The target is a response regulator from Fulvivirga, possibly a single domain of it.

Target sequence: MTLDVIDKKSLKVVLIDDDDISSFIYRKIIEKSGVRSDHVKTFLKGEDGLNYLSNILSDTEEFPDLILLDINMPVMDGWGFLEAYGEKIWPNLEKRVVLCMLSSSVYQEDIKRAYSFTHVNDYVSKPLTTNTLEKLLAKHFGD

Starting nanobody, numbered sequentially along the chain: EVQLVESGGGLVQAGGSLRLSCVASGISSISFNMAWYRQPPGNERDWVATIVDDLTLYADSVKGRFTVSRDNAKNTLYLQMNSLEPEDTATYYCWDKFRRIWGQGTLVTVSS

The predicted pose of the binder on its target:
């Protein structure tokens, strides 16, 4: 495990958020921070994100270092995603993956619920901003 | 090799208190994001408490009775357990979310 120096060009990021406008804006913020555009993958549906991650589970180089997961999504919400991820993907992970919840809610029950999962590493209020993203990256991938 | 070692478990009467310790070795400091879980006999591991930076969070079943804390100088995570009840009987594990490692567990038995 290495945490001391961040190489943003090597980071792979998956964003799962059902809002087209938010997804577009957040992708631009992620790219502006130094992450390569071909290293950012976005999904508007939780099940699509989950299927993608399942399909690349054995490819450590392709698997994301950071997953940004919106809580409020139709059909498979972020909670459903967390349960399925924990069952199907998490036990077989071969690299360190930071999973960060994104939420418009400052509601304590949501924060508490998120942190009850072994595989949730952070919880960030929407909107994701350049400043918030830089702090998140420094916290988990910097020194 | 990084290891987490829990201690402080034992037999205690209902209403009593125990303080669990989780000592990290092989690293200079414990992670900023740590948690306590417990596994009652014959059951799955249940979340007890999380500490992330200065934020502490507790399962409803232990809120007000348990306190999680850390001492960075000693590379130690603590769980202070007060007003213990028989349903608190379990093996308690510390969890390092950053490094994805579990401790070995320490057994707490609360007798009526």
């Amino acid at each position: 495990m290495t945490l001391d120096v961040i190489d943003k060009k090597s980071l792979k990021v998956v964003l799962i958020d059902d809002d087209d406008i938010s997804s577009f804006i957040y992708r631009k913020i992620i790219e502006k921070s130094g992450v390569r555009s071909d290293h950012v993958k976005t999904f508007l549906k939780g099940e699509d994100g989950l299927n993608y991650l399942s399909n690349i589970l054995s490819d450590t180089e392709e698997f994301p270092d950071l997953i940004l997961l919106d809580i409020n999504m139709p059909v498979m919400d972020g909670w459903g995603f967390l349960e399925a991820y924990g069952e199907k993907i998490w036990p077989n992970l071969e690299k360190r993956v930071v999973l960060c919840m994104l939420s418009s809610s400052v509601y304590q029950e949501d924060i508490k619920r998120a942190y009850s999962f072994t595989h949730v590493n952070d919880y960030v209020s929407k909107p994701l901003t350049t400043n918030t993203l830089e702090k998140l990256l420094a916290k988990h991938f910097g020194d | 090799e990084v290891q987490l070692v829990e201690s402080g478990g034992g037999l205690v009467q209902a209403g009593g208190s125990l303080r669990l310790s989780c000592v990290a070795s092989g690293i200079s400091s414990i992670s900023f994001n740590m948690a306590w879980y417990r596994q009652p006999p014959g059951n799955e591991r249940d979340w007890v408490a999380t500490i992330v930076d200065d934020l502490t969070l507790y399962a409803d079943s232990v809120k007000g009775r348990f306190t999680v804390s850390r001492d960075n100088a000693k590379n130690t995570l603590y769980l202070q357990m007060n007003s213990l009840e028989p349903e608190d009987t379990a093996t308690y594990y510390c969890w390092d979310k950053f490094r994805r490692i579990w401790g070995q567990g320490t057994l707490v038995t609360v007798s009526s």

All structures and binding effects here come from computation rather than measurement.

## Variant 1

Q: Arg100, in the binder's CDR3, rests against the target's Trp90 and hydrogen-bonds to the backbone of Trp90 and Lys95. What does R100K do?

A: It ranks worse than the starting design, and its placement on the target is uncertain. Lysine keeps the charge but probably misses the broad, flat group that arginine can lay against a ring.

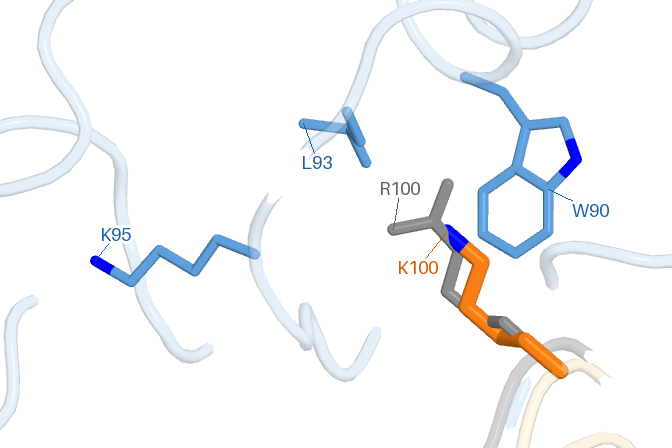
R100K near Trp90, Leu93 and Lys95, with the old side chain gray, the new one orange and target residues blue. Dashes in these pictures mark polar contacts in a single prediction; the discussion ignores those that don't recur across predictions.

## Variant 2

Q: The binder's Trp95, also in CDR3, packs against the target's Trp90 and Thr118 and hydrogen-bonds to the Thr118 backbone. How does W95D fare?

A: The variant ranks worse, with no reliable binding mode. A small, charged aspartate likely suits this partly nonpolar patch poorly.

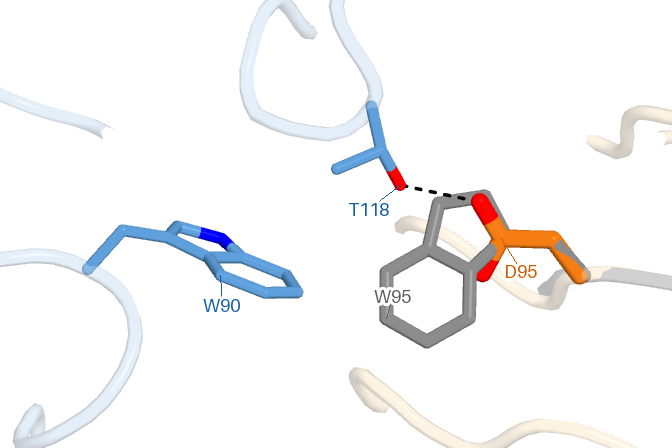
W95D beside the target's Trp90 and Thr118.

## Variant 3

Q: Val52, in CDR2, leans on the target's Tyr115. What follows from V52A?

A: The ranking barely moves, so the starting design remains the running best. Alanine only grazes Tyr115, but the binder's Leu55 now packs there, perhaps compensating. The binder's Arg100 loses its bond to Lys95.

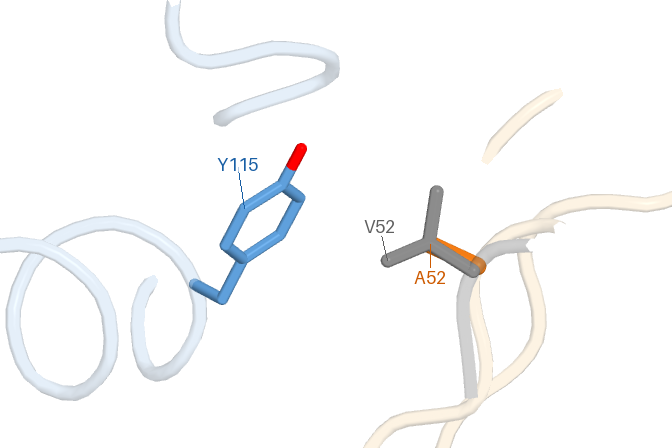
V52A next to the target's Tyr115.

## Variant 4

Q: Leu55, in CDR2, only brushes the target's Ile111 and Tyr115. Where does L55W rank?

A: It ranks worse, and the complex cannot be modelled with confidence. The large indole ring may crowd the interface edge or disturb the loop.

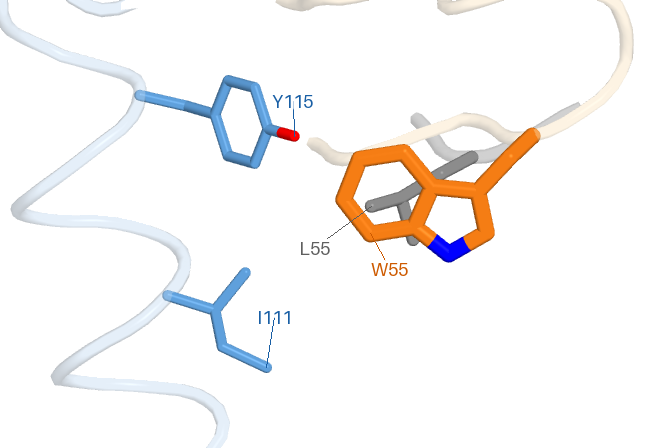
L55W near the target's Ile111 and Tyr115.

## Variant 5

Q: The binder's Asp53, in CDR2, just reaches the target's Lys139. What is the effect of D53E?

A: It ranks about level with the running best and is not kept. The longer glutamate forms a salt bridge with Lys139, but solvent exposure and added flexibility may offset the gain.

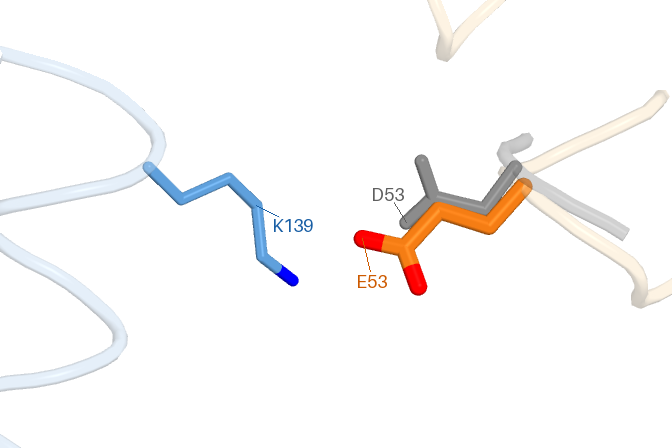
D53E with the target's Lys139.

## Variant 6

Q: Phe98, in CDR3, lies against the target's Arg96. How does F98I compare?

A: This variant ranks worse and has no dependable placement. Short, branched isoleucine probably lacks the reach and flat surface to lie along Arg96.

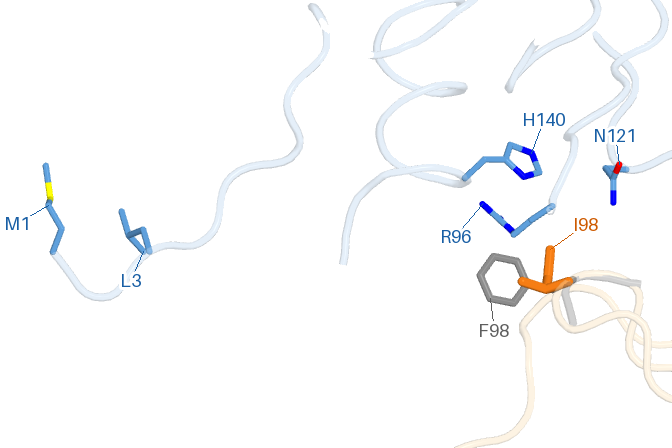
F98I among the target's Leu3, Arg96, Asn121 and His140.

## Variant 7

Q: In CDR1, Phe32 packs against the target's Lys139 and His140. What happens with F32I?

A: The mutation ranks worse, leaving the binding geometry unclear. An aromatic ring may cover the lysine chain and histidine ring in a way isoleucine cannot.

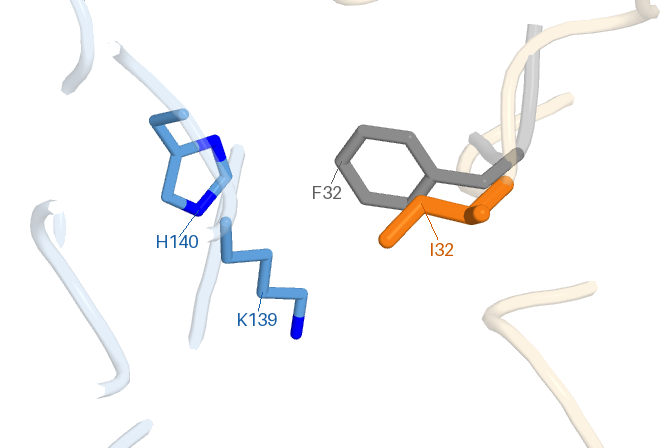
F32I beside the target's Lys139 and His140.

## Variant 8

Q: Leu57, in CDR2, sits against Ile111, Lys112 and Tyr115 on a target helix. How does L57P do?

A: Its rank is essentially unchanged, and it is set aside. Proline keeps Lys112 and Tyr115 but loses Ile111, and the binder's Arg100 loses its Lys95 bond. New packing on Tyr115 by the binder's Trp47 and Leu55 may balance this.

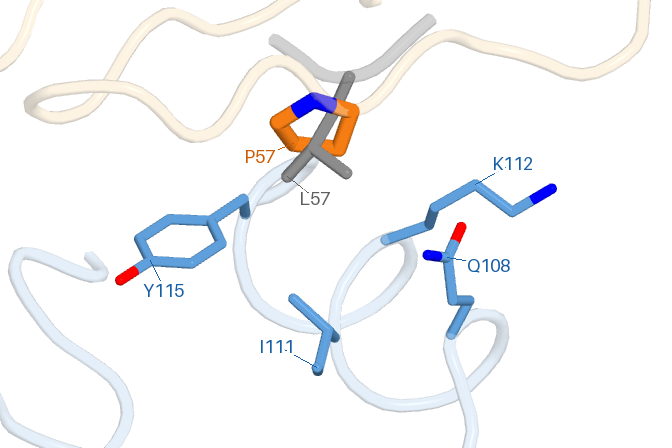
L57P along the target's Gln108, Ile111, Lys112 and Tyr115.

## Variant 9

Q: Tyr58, in CDR2, has only a glancing contact with the target's Lys112. What comes of Y58W?

A: It ranks much the same, so the running best stands. Tryptophan also just skims Lys112, suggesting a peripheral position. The binder's Arg100 gains a bond to the target's Leu93 backbone, with no evident benefit.

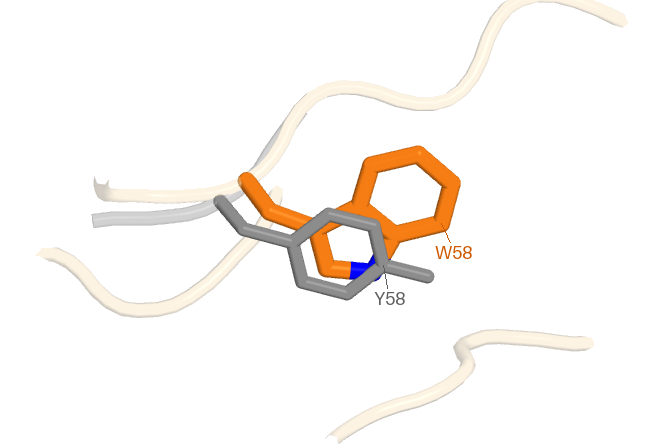
Y58W, with no target residue near enough to be drawn.

## Variant 10

Q: The binder's Trp95 packs on the target's Trp90 and Thr118 and bonds to the latter's backbone. What about W95T?

A: Threonine ranks worse, and no trustworthy complex emerges. It is uncharged, so the trouble here seems to extend beyond charge to small, polar side chains.

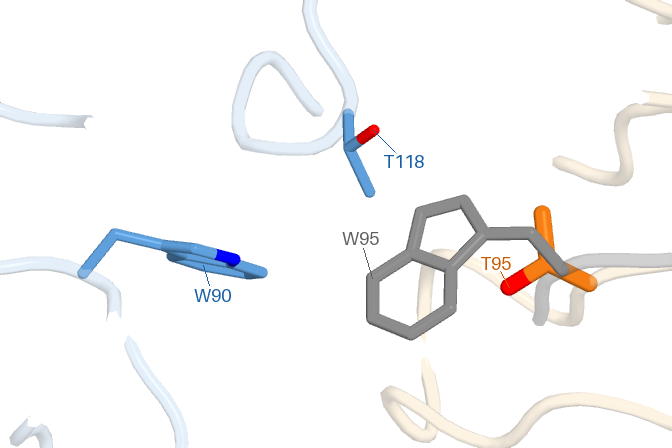
W95T by the target's Trp90 and Thr118.

## Variant 11

Q: At that same contact with the target's Trp90 and Thr118, how does W95I perform?

A: It ranks on a par with the running best and is not adopted. Isoleucine touches both residues only lightly, while the binder's Arg100 swaps its Lys95 backbone bond for one to Leu93. Given aspartate and threonine, nonpolar character appears to matter more than the ring itself.

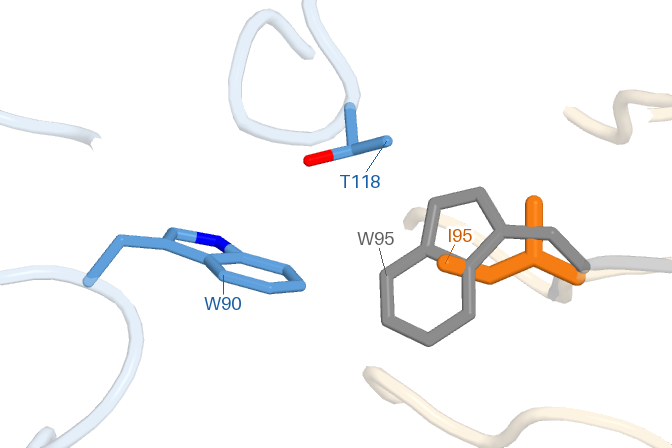
W95I facing the target's Trp90 and Thr118.

## Variant 12

Q: Asn33, in CDR1, hydrogen-bonds to the backbone of the target's Asn121. What does N33Y bring?

A: The result ranks worse, with an uncertain binding mode. Tyrosine is probably too long to make that close hydrogen bond.

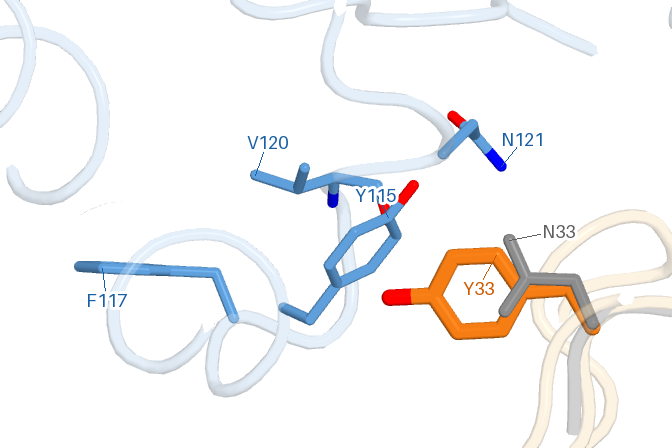
N33Y, laid onto the earlier design's pose, near the target's Tyr115, Phe117, Val120 and Asn121.

## Variant 13

Q: The binder's Leu55 lightly touches the target's Ile111 and Tyr115. How does L55F turn out?

A: Phenylalanine ranks worse, without a convincing placement. Together with tryptophan, this suggests that aromatic bulk fits poorly here, though leucine's sparse contacts do not show why.

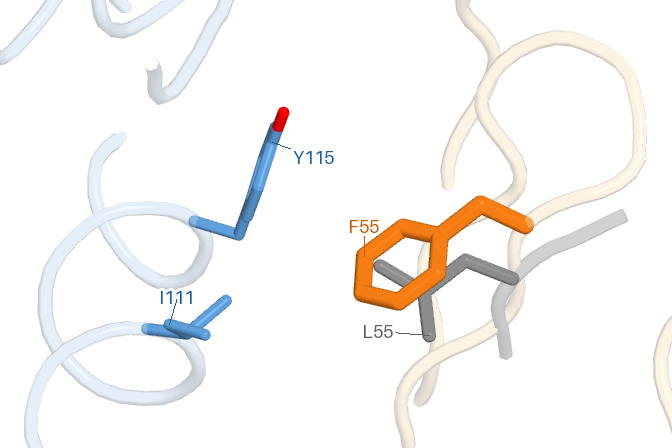
L55F close to the target's Ile111 and Tyr115.

## Variant 14

Q: The binder's Arg100 packs on the target's Trp90 and bonds to the Trp90 and Lys95 backbone. Where does R100Y land?

A: It ranks about even, and arginine stays. Tyrosine packs against the target's Trp90 and Arg96 and hydrogen-bonds to the Val97 backbone. Since lysine ranks worse, a flat group that can hydrogen-bond seems more important than positive charge.

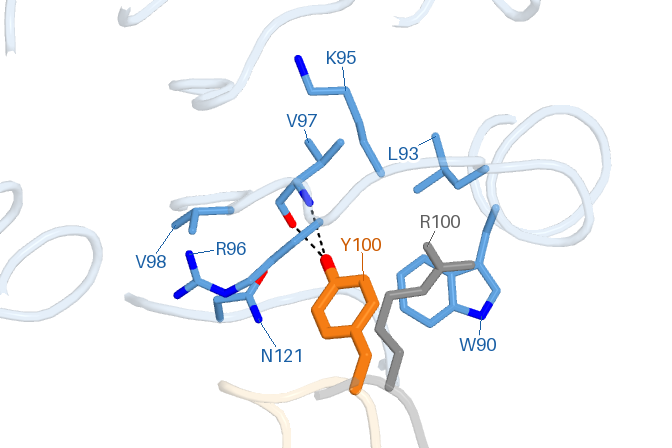
R100Y among the target's Trp90, Leu93, Lys95, Arg96 and Val97.

## Variant 15

Q: The binder's Asn33 bonds to the target's Asn121 backbone. What is the outcome of N33W?

A: Like tyrosine, tryptophan ranks worse and leaves the docking in doubt. Both results suggest there is little room for a ring.

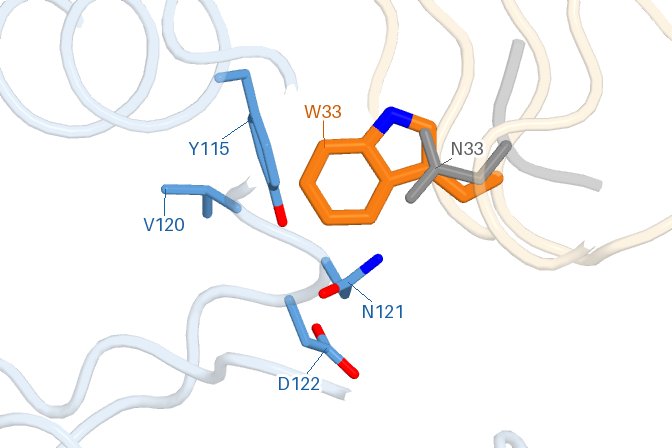
N33W near the target's Tyr115, Val120, Asn121 and Asp122.

## Variant 16

Q: The binder's Phe98 packs against the target's Arg96. How does F98R rank?

A: It ranks far better and becomes the running best. Arg98 still packs on Arg96 and adds a hydrogen bond to it involving the backbone, while the binder's Arg100 gains one to the target's Leu93 backbone. Two positive charges now sit close together, but arginines can stack. Reach, flatness and hydrogen bonding, which isoleucine's side chain lacks, plausibly outweigh the repulsion.

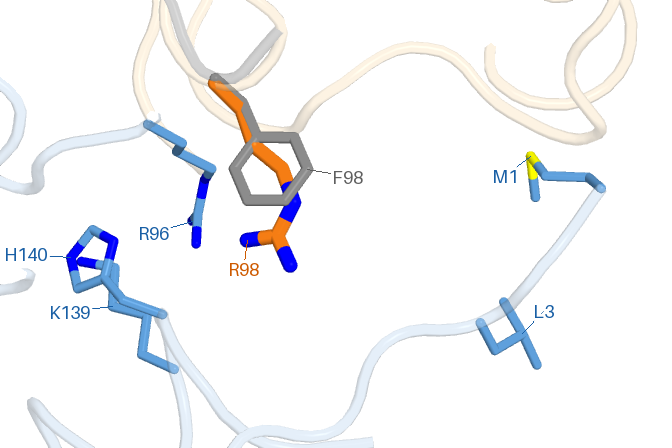
F98R amid the target's Leu3, Arg96, Lys139 and His140.

## Variant 17

Q: In the running best, now carrying F98R, the binder's Val52 packs on the target's Tyr115. What does adding V52D do?

A: The variant ranks better and takes over as the running best. Asp52 keeps the packing, hydrogen-bonds to Tyr115 and forms a salt bridge with the target's Lys139; the binder's Leu55 also settles onto Tyr115.

The new polar contacts, unavailable to valine or alanine, probably outweigh the like charge of the target's nearby Asp122 and several losses. The binder's Thr50 loses its bond to the Tyr115 backbone, Lys97 its packing on Thr118, and Arg98 its bond to Arg96.

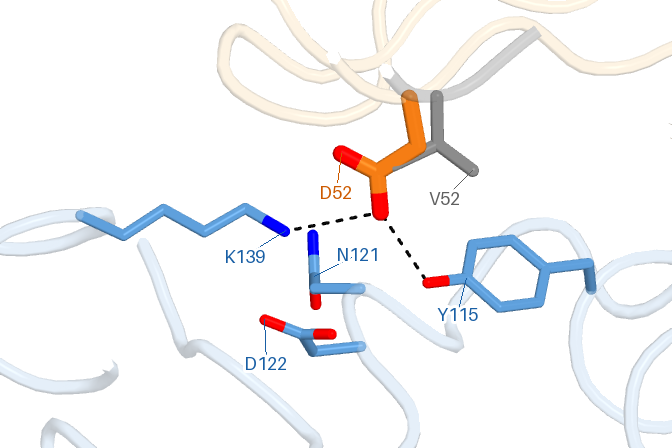
V52D with the target's Tyr115, Asn121, Asp122 and Lys139.

## Variant 18

Q: With F98R and V52D in place, Thr50 in CDR2 rests on the target's Tyr115. What does T50Y change?

A: The rank holds roughly steady, and the mutation is not kept. Tyr50 packs on Tyr115, but the binder's Asp52 loses its packing and hydrogen bond there, and Asn33 loses its bond to the target's Asn121. The ring seems to replace its neighbours' contacts rather than add to them.

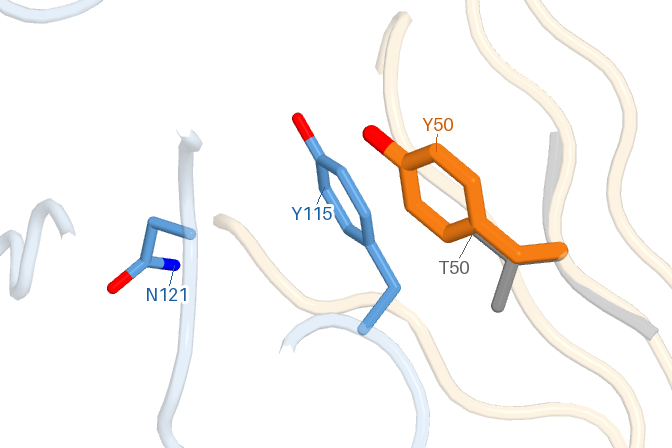
T50Y beside the target's Tyr115 and Asn121.

## The final design

The best design overall carries F98R and V52D. It ranks far better than the start, and its interface is predicted with confidence.

Final sequence: EVQLVESGGGLVQAGGSLRLSCVASGISSISFNMAWYRQPPGNERDWVATIDDDLTLYADSVKGRFTVSRDNAKNTLYLQMNSLEPEDTATYYCWDKRRRIWGQGTLVTVSS

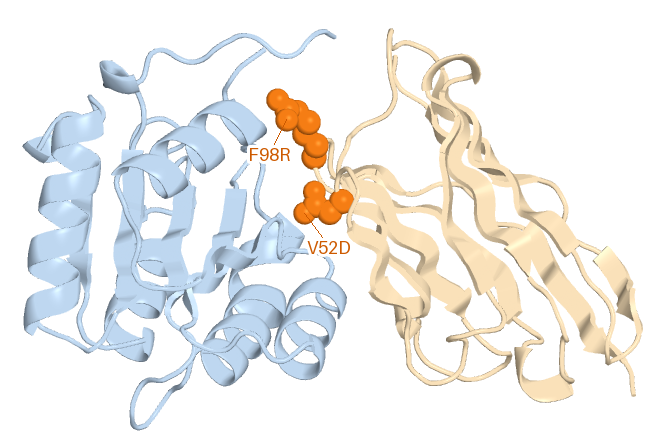
The whole final complex, with the target pale blue, the binder pale orange and the side chains that differ from the start as orange spheres.

## What the predictions favor

The modelled interface leans on the target's exposed backbone from Tyr115 to Asn121, bonded by the binder's Asn33, Tyr37, Trp95 and Lys97. The binder's Thr50, Asp52, Leu55 and Leu57 surround the target's Tyr115. Framework residues contribute too: Trp47 packs on the target's Lys112 and Ser116, Trp102 packs on Thr118, and Asp60 forms a salt bridge with Lys112.

The predictions favor aspartate at binder position 52, linking the target's Tyr115 and Lys139. At 98 they favor arginine, which finally packs on the target's Leu3 and Arg96 and bonds to the His140 backbone. Facing the target's Trp90, position 95 suits a sizeable nonpolar residue, and position 100 a flat, hydrogen-bonding arginine or tyrosine.

They disfavor large rings at binder positions 33 and 55, small polar residues at 95, isoleucine at 32 or 98, and lysine at 100. The tested changes at 50, 53, 57 and 58 make little predicted difference.